Computational notebook: a minibinder series against a bacterial ERF family protein

The target is an ERF family protein from Bacteria, possibly one domain of it, with this sequence: MSELYKALQEFRKITPLVKASKENPYFKSKYADYNVVVSETREDLEKCGLMVKQTISHIDTKTAIKTKLIHLESGEMLEDIAPVESAPNNPQTQGSGITYMKRYSYIAMLDLLVDTDDDGNLERKLKERTDKESANLKAAETALRACKTLGELKEKYIEILRANPKLSRELVGVKDEVKAKLGGDK
The starting binder, the first parent sequence, is: DPLLALLKRAAEALGLSIDQANFYLEQFAESDDESYRERYNFLREQIAKDPKNLDKAIALYREKFAGENPELEETMVRLIQAQDEAIREEADS

In silico complex, binder last:
Amino acid sequence: MSELYKALQEFRKITPLVKASKENPYFKSKYADYNVVVSETREDLEKCGLMVKQTISHIDTKTAIKTKLIHLESGEMLEDIAPVESAPNNPQTQGSGITYMKRYSYIAMLDLLVDTDDDGNLERKLKERTDKESANLKAAETALRACKTLGELKEKYIEILRANPKLSRELVGVKDEVKAKLGGDK
Amino acid sequence: DPLLALLKRAAEALGLSIDQANFYLEQFAESDDESYRERYNFLREQIAKDPKNLDKAIALYREKFAGENPELEETMVRLIQAQDEAIREEADS
């Protein structure tokens, strides 16, 4: 196991759940959310010998955010570059996109858990979401297996994934199985 | 990973990294940014009501938010359309 992944594993043991600050009506901004995430994690990263460095870069003509996770002692690093989604003709849009992508990339690089909900109900909500997803999956699998024609299968599959794209992980195999059955040998 | 393949196709259509596309698609529903959460939840509700007619859901979404934040409104529509195109391509394969 690399020194970077060992350090990241140690960081995950000590990093608390990062809480988004409650909104102040006068200072609602995505910068405040990013600053909170960074300020609440920077010390723990330092304890583990880690540093996250983010810079503005470009992919062709598109603005991008480059994010590096660096293990300082070994020099090992992970790097990701993410283009900023924005309307080309709107500087305000680009500024908002930069801040958004910095926060997103920082959270994703470290696999941070950010609490965006009522403090007392996190565990209950995670359980409720898992149970609902299981019921949706069972209903969707049943619907796909009930299809009688290839056209019906295609339409139902699109409808199911359009409503809940995450089900593709569990349902692509079911779709292929039913497709083969309805198409004969092929 | 089939979900990764869908995200990759949608990301490519919009010029986004896979991580960016995943962030937008997952964080819209769970974001601490009320503007993103409100718009995403509304659009997903309209899609769920009539999953056969994506264009109707988009039209209702555009009517509801009527240019209140044109940048966000267009970004949301582009993401949903790109995801839907990826889903249709997967269904054909």
Every structure and every binding outcome in these notes is computed; none has been measured in an experiment.

The first candidate carries K8A/N41H. Placed in the parent sequence, this pair is predicted to leave binding to the target about where it was. K8 sits on the binder's helix 1 and N41 on its helix 3, and neither has a steady target contact before or after the change. The modelled pose shifts a little, and two binder glutamates gain contacts: E30 now packs against target N24, and E90 forms a salt bridge with target K175. These gains bring no predicted improvement. The starting design remains the parent sequence.

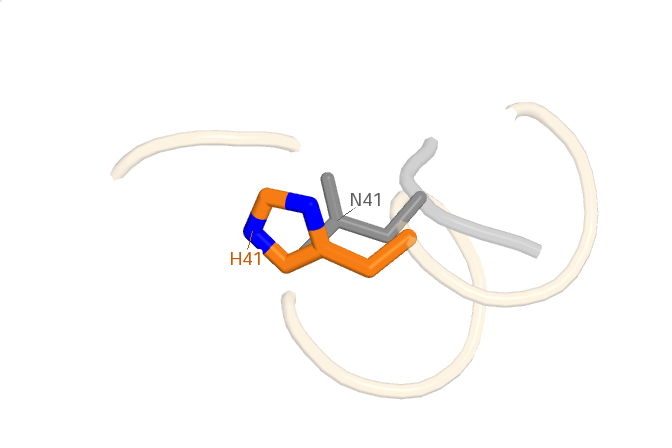
Close-up of N41H, with the old side chain in gray, the new one in orange and target residues in blue, though no target residue is close enough here to be drawn. Each close-up shows one of several predicted models, with close polar atoms joined by dashes; the description keeps to bonds found in a majority of the models.

The next candidate has a single substitution, I87R. Computationally, the binder carrying it compares very unfavorably with the parent sequence, a large predicted loss. I87 lies on the binder's helix 5, where its greasy side chain packs against target I158 and L161. With arginine there, the model no longer settles on a trustworthy pose, so no new contacts can be read. A likely reason is that a charged side chain is a poor replacement for a hydrophobic one against isoleucine and leucine. The parent sequence keeps I87.

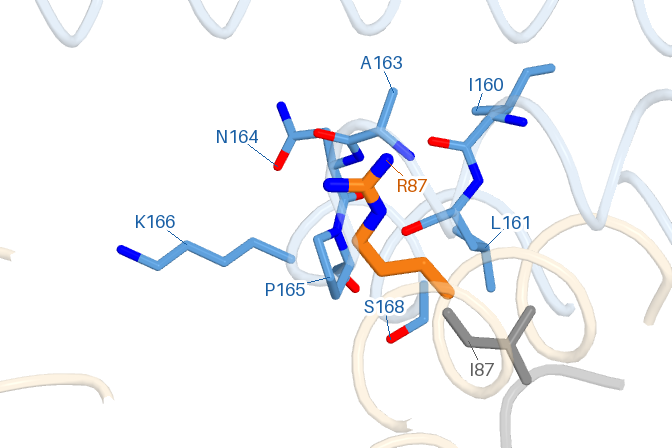
Close-up of I87R, the variant laid onto the earlier design's pose, with target residues I160, L161, A163, N164, P165, K166 and S168.

E71L is also on helix 5, nearer its start. Within the binder, this change is predicted to decrease affinity for the target by a large margin. In the parent, E71 makes only marginal contact with target N90 and Q92. Leucine removes its negative charge and adds a hydrophobic side chain, and the predicted complex loses its reliable placement. So slight a contact does not explain so large a drop, and the cause stays open. The parent sequence is unchanged.

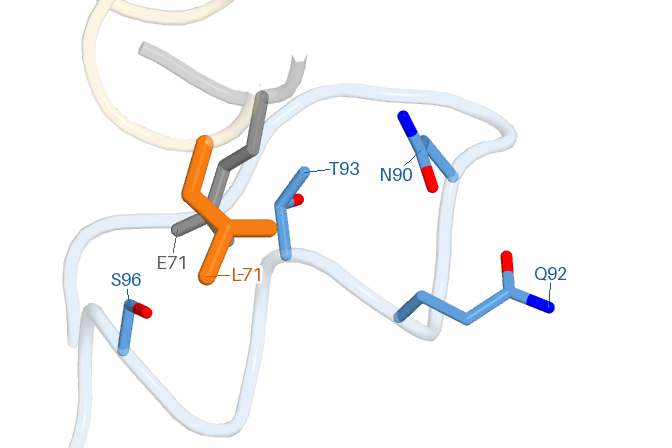
Close-up of E71L, with target residues N90, Q92, T93 and S96.

E30R reverses a charge on helix 2. When placed in the parent sequence, it is predicted to shift binding strongly in the unfavorable direction. E30 has no steady target contact in the parent, and the arginine version yields no pose firm enough to interpret. The contacts therefore give no reason for the loss; all they show is that a residue outside the listed interface can still matter to the prediction. E30 stays.

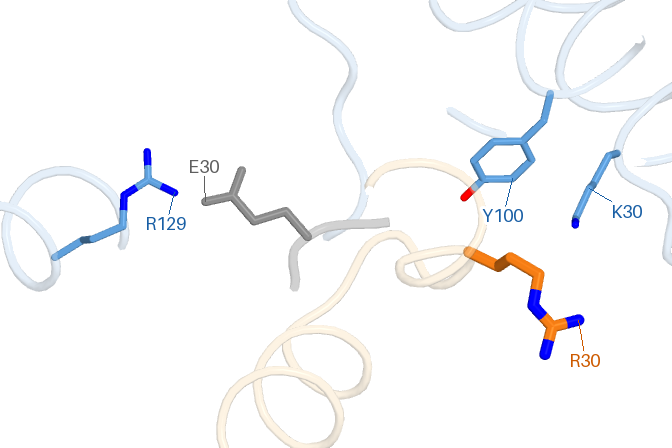
Close-up of E30R, the variant laid onto the earlier design's pose, with target residues K30, Y100 and R129.

The next candidate pairs D19E on helix 2 with A48E on helix 3. Computationally, the binder carrying D19E/A48E fares far worse than the parent sequence. Neither D19 nor A48 steadily touches the target beforehand, and afterwards the model offers no dependable arrangement. D19E keeps the negative charge and lengthens the side chain; A48E puts a charge where there was a small, neutral residue. Because the two arrive together, the loss cannot be assigned to either, and the contacts do not explain it. Both positions revert.

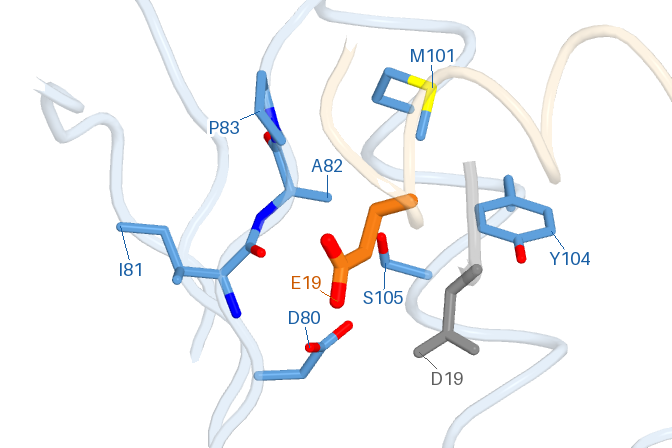
Close-up of D19E, the variant laid onto the earlier design's pose, with target residues D80, I81, A82, P83, M101, Y104 and S105.

P51H changes the loop that leads into the binder's helix 4. Within the binder, this substitution is expected to weaken affinity greatly. P51 packs against target E159, and its backbone hydrogen-bonds to target R162. With histidine, the pose becomes too uncertain to show whether either contact survives. Proline is rigid and histidine is not, so a plausible inference is that the loop holds its shape less well. P51 remains in the parent sequence.

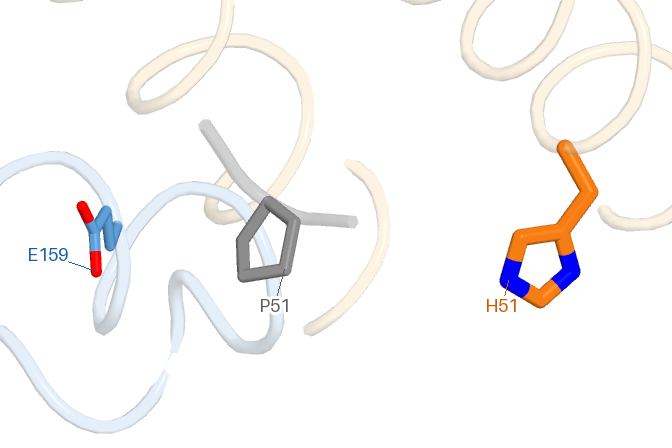
Close-up of P51H, the variant laid onto the earlier design's pose, with target residue E159.

The next candidate combines L6M on helix 1 with K52S in the same loop as P51. L6M/K52S, when placed in the parent sequence, is predicted to shift binding far in the unfavorable direction. L6 only grazes target L161 and S168, whereas K52 packs against target E159. Serine is shorter than lysine and carries no positive charge to set against that glutamate, which may contribute to the loss. L6M changes at the same time, however, and the resulting pose is not reliable, so the two effects cannot be separated. Neither substitution is kept.

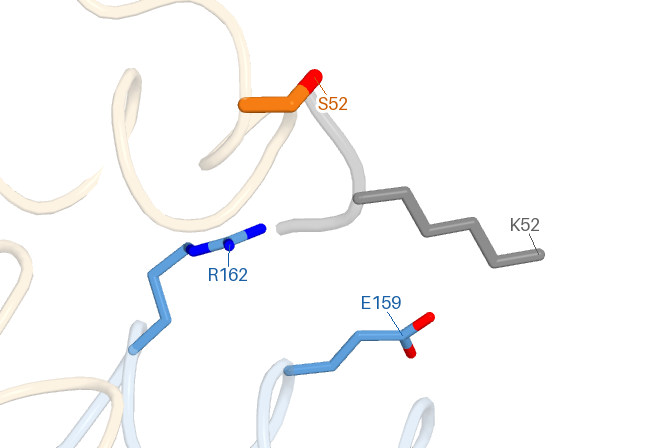
Close-up of K52S, the variant laid onto the earlier design's pose, with target residues E159 and R162.

F23R replaces an aromatic residue on helix 2 with a charged one. Computationally, the binder carrying F23R compares very favorably with the parent sequence, a large predicted gain. F23 packs against target Y100, one ring near another. R23 gives up that contact, and the binder takes a different pose in which R23 lies near target R169. Two positive charges close together should not help in themselves, so the local contacts do not explain the improvement; the new placement of the whole binder may. F23R is carried forward, and the parent sequence now has R23.

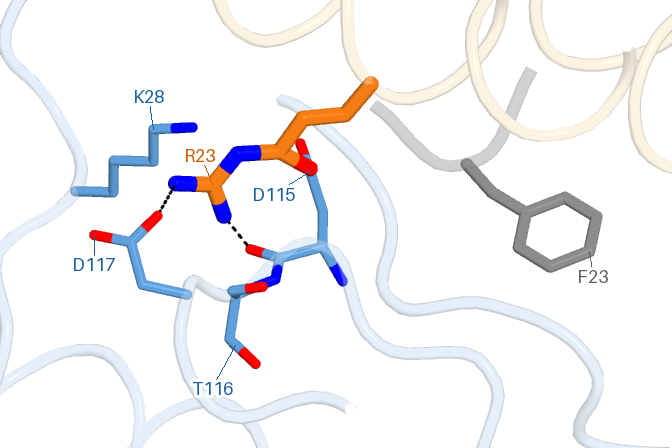
Close-up of F23R, the old binder laid onto the new pose, with target residues K28, D115, T116 and D117.

Q20E adds a negative charge on helix 2. Within the binder, it is not predicted to alter affinity for the target appreciably. Neither Q20 nor E20 holds a steady target contact, and the pose shifts only somewhat. With nothing on the target for the new charge to engage, a flat result is unsurprising. Q20 stays.

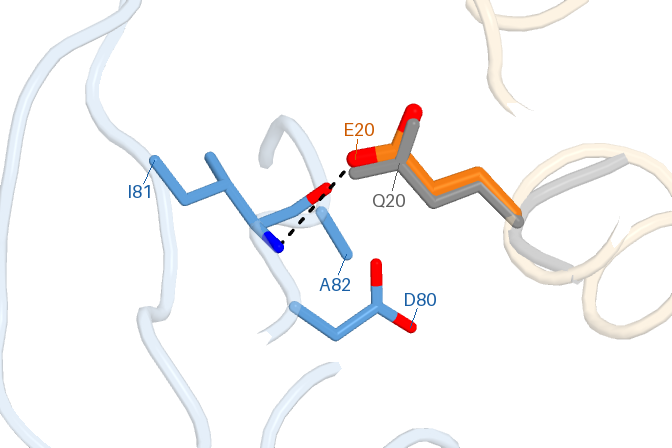
Close-up of Q20E, the old binder laid onto the new pose, with target residues D80, I81 and A82.

The next candidate brings A48E back, this time with Q83L on helix 5. A48E/Q83L, when placed in the parent sequence, is predicted to shift binding in a favorable direction, a plain gain. A48 barely reaches target A163, while the longer E48 packs against it. Position 83 packs against target P165 both before and after, and leucine offers that proline a more hydrophobic partner than glutamine does. The side chain of R44 also gains a hydrogen bond to the backbone of target A163. The substitutions come as a pair, so their separate shares are unknown. Both are carried forward, and the parent sequence now has R23, E48 and L83.

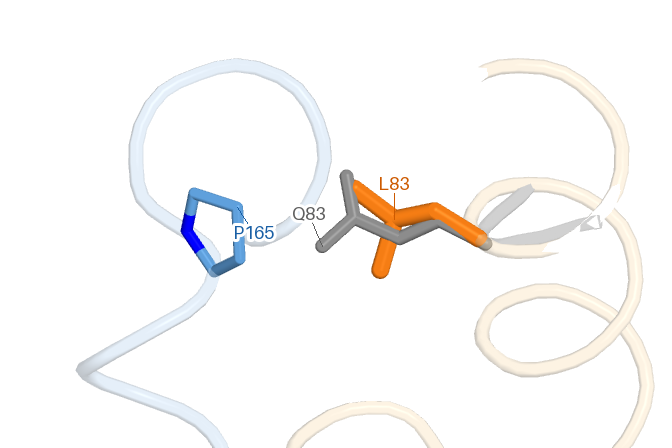
Close-up of Q83L, the old binder laid onto the new pose, with target residue P165.

D19E is now tried alone. Computationally, the binder carrying it performs comparably to the parent sequence. D19 barely meets target R169; E19 packs against that arginine and forms a salt bridge with it. The opposite charges suit each other, yet the added contact brings no clear predicted benefit. D19 stays in the parent sequence.

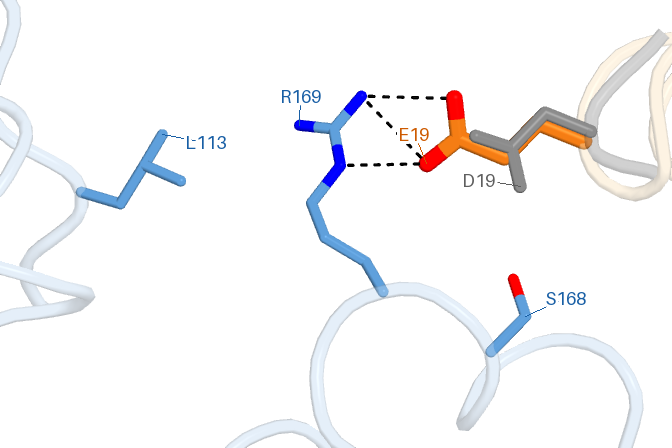
Close-up of D19E, with target residues L113, S168 and R169.

A13R/D33N changes two loop positions in the binder. Within the binder, this pair is predicted to leave affinity for the target much as it was. One substitution adds a positive charge and the other removes a negative one, but none of the four side chains involved, old or new, has a steady target contact. That absence fits the flat outcome. Neither change is kept.

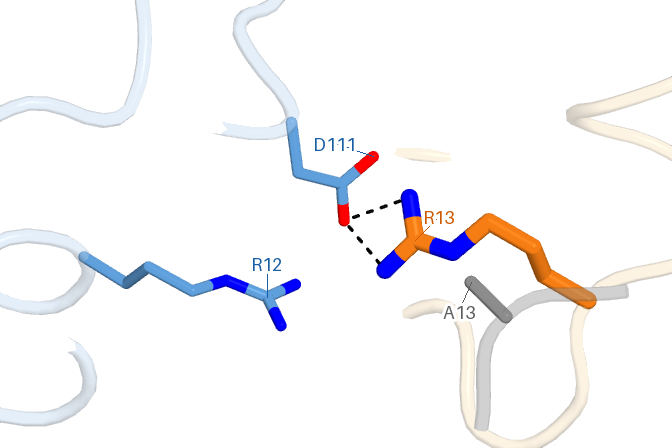
Close-up of A13R, with target residues R12 and D111.

The next candidate pairs E48A on helix 3 with E85R on helix 5. E48A/E85R, when placed in the parent sequence, is predicted to shift binding strongly in the unfavorable direction. E48 packs against target A163, and alanine loses that contact, probably because it is too short to maintain it. Position 85 has no steady target contact as glutamate or as arginine, though its charge is reversed. The binder also adopts a different pose. The lost contact at 48 may be part of the explanation, but the pair does not isolate it. E48 and E85 both stay.

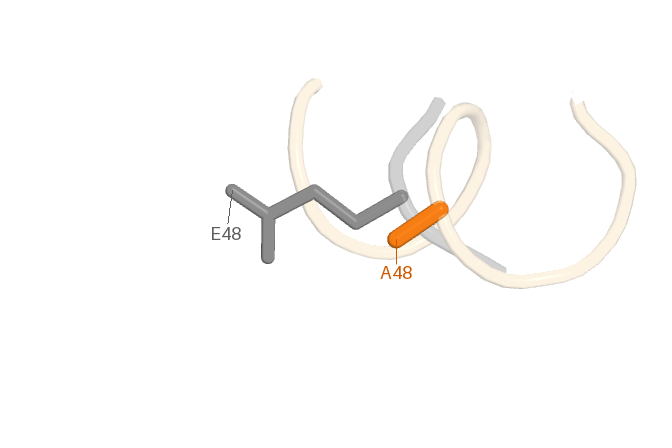
Close-up of E48A, the old binder laid onto the new pose, with no target residue close enough to be drawn.

Q27N shortens a polar side chain on helix 2. Computationally, the binder carrying Q27N compares very unfavorably with the parent sequence. Q27 has no steady target contact, whereas N27 packs against target S96 and Y100 in a different pose. The substitution therefore gains local contacts while the predicted binding falls sharply, and those contacts do not account for the loss. The change of pose may matter more. Q27 stays.

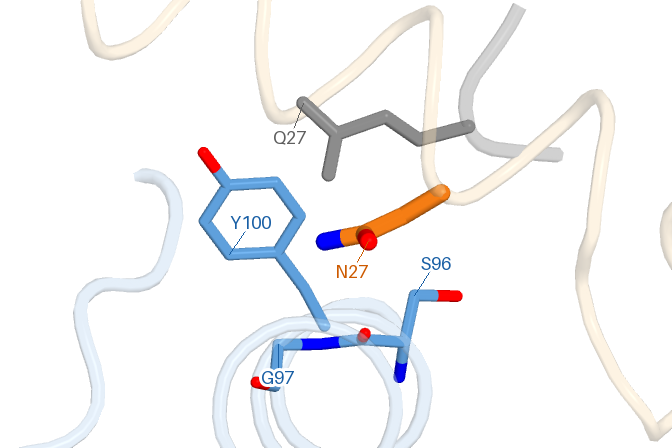
Close-up of Q27N, the old binder laid onto the new pose, with target residues S96, G97 and Y100.

D19Q returns to position 19 with a neutral side chain. Within the binder, this substitution is not expected to change affinity for the target noticeably. Q19 hydrogen-bonds to target S168 and packs against target R169, where D19 barely touches the arginine. Elsewhere, the backbone of S93 loses its hydrogen bond to target K175. One possible reading is that the gain and the loss offset each other. D19 remains.

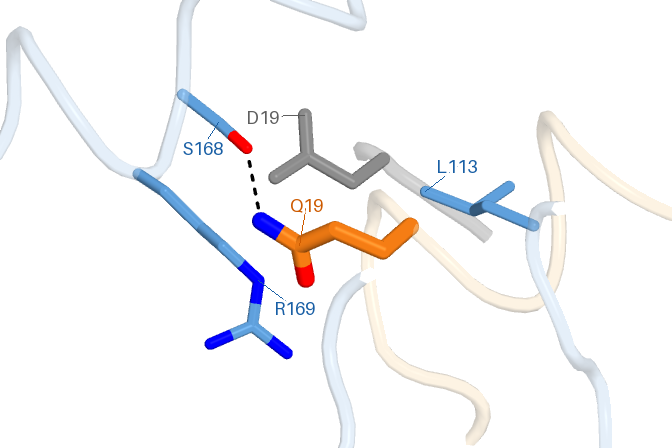
Close-up of D19Q, with target residues L113, S168 and R169.

P2A lies at the start of helix 1. P2A, when placed in the parent sequence, is predicted to leave binding about where it was. In the current pose neither P2 nor A2 has a steady target contact, although P2 packed against target S168, R169 and V172 in the starting design. The S93 backbone hydrogen bond to target K175 is lost here too, without a clear predicted penalty. The parent sequence keeps P2.

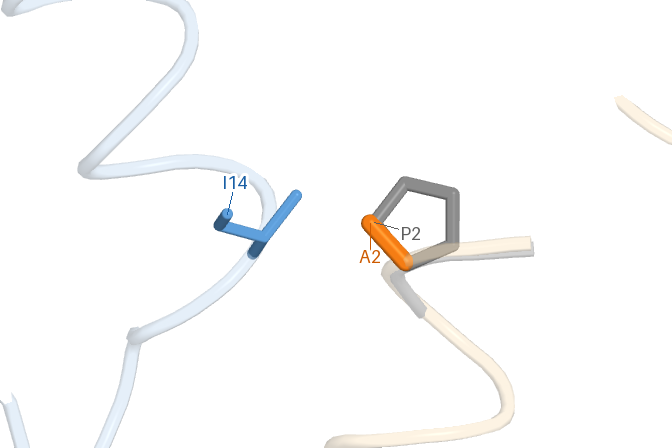
Close-up of P2A, the old binder laid onto the new pose, with target residue I14.

E90Y puts an aromatic residue near the end of helix 5. Computationally, the binder carrying E90Y fares far worse than the parent sequence. E90 hydrogen-bonds to target Y157, packs against Y157 and V172, and makes a backbone hydrogen bond to K175. Y90 keeps the packing and the backbone bond and adds contact with S168, but it loses the hydrogen bond to Y157. The backbone hydrogen bonds from D92 to K179 and from S93 to K175 disappear as well. The bulkier, uncharged side chain probably disturbs this end of the helix. E90 stays.

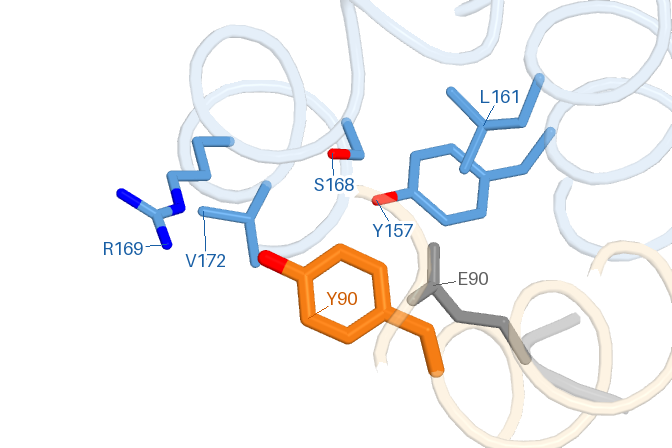
Close-up of E90Y, with target residues Y157, L161, S168, R169 and V172.

The best predicted design of the series is the parent sequence carrying F23R, A48E and Q83L, computed to bind far better than the starting design: DPLLALLKRAAEALGLSIDQANRYLEQFAESDDESYRERYNFLREQIEKDPKNLDKAIALYREKFAGENPELEETMVRLIQALDEAIREEADS

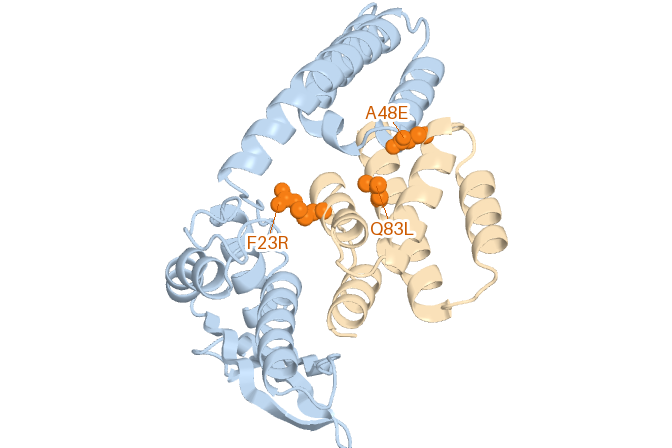
The whole final complex, with the target in pale blue, the binder in pale orange, and the side chains that differ from the start as orange spheres.

For this target, the predictions favor a binder that lays helix 5 along the target helices, with support from helix 3 and the loop after it. On helix 5, position 87 calls for a hydrophobic side chain against I158 and L161, and arginine there is predicted to be very costly. L83 suits P165, although its benefit was only seen together with A48E. At the end of the helix, the target offers lysines and Y157. Acidic residues fit here: D92 forms a salt bridge with K154, and E90 hydrogen-bonds to Y157. Tyrosine at 90 is strongly disfavored even though it keeps much of the packing.

D84 pairs with R162, and the side chain of R44 hydrogen-bonds to the backbone of R162 and A163; neither position was varied, so their importance is inferred from contacts alone. P51 is best left as proline. K52 looks useful beside E159, but its only replacement came with L6M. Glutamate at 48 is favored in the final setting, with some doubt, because every test of that position included a second substitution, and one such pair in the starting design did badly.

Helix 2 calls for caution. Arginine at 23 is strongly favored over phenylalanine for reasons the contacts do not reveal, while E30R and Q27N are predicted to be very harmful although neither original residue steadily touches the target. Position 19 tolerates aspartate, glutamate or glutamine in the later design, so an extra contact with R169 is not by itself a reason to expect tighter binding. The predictions favor protecting the overall pose first and adding contacts second.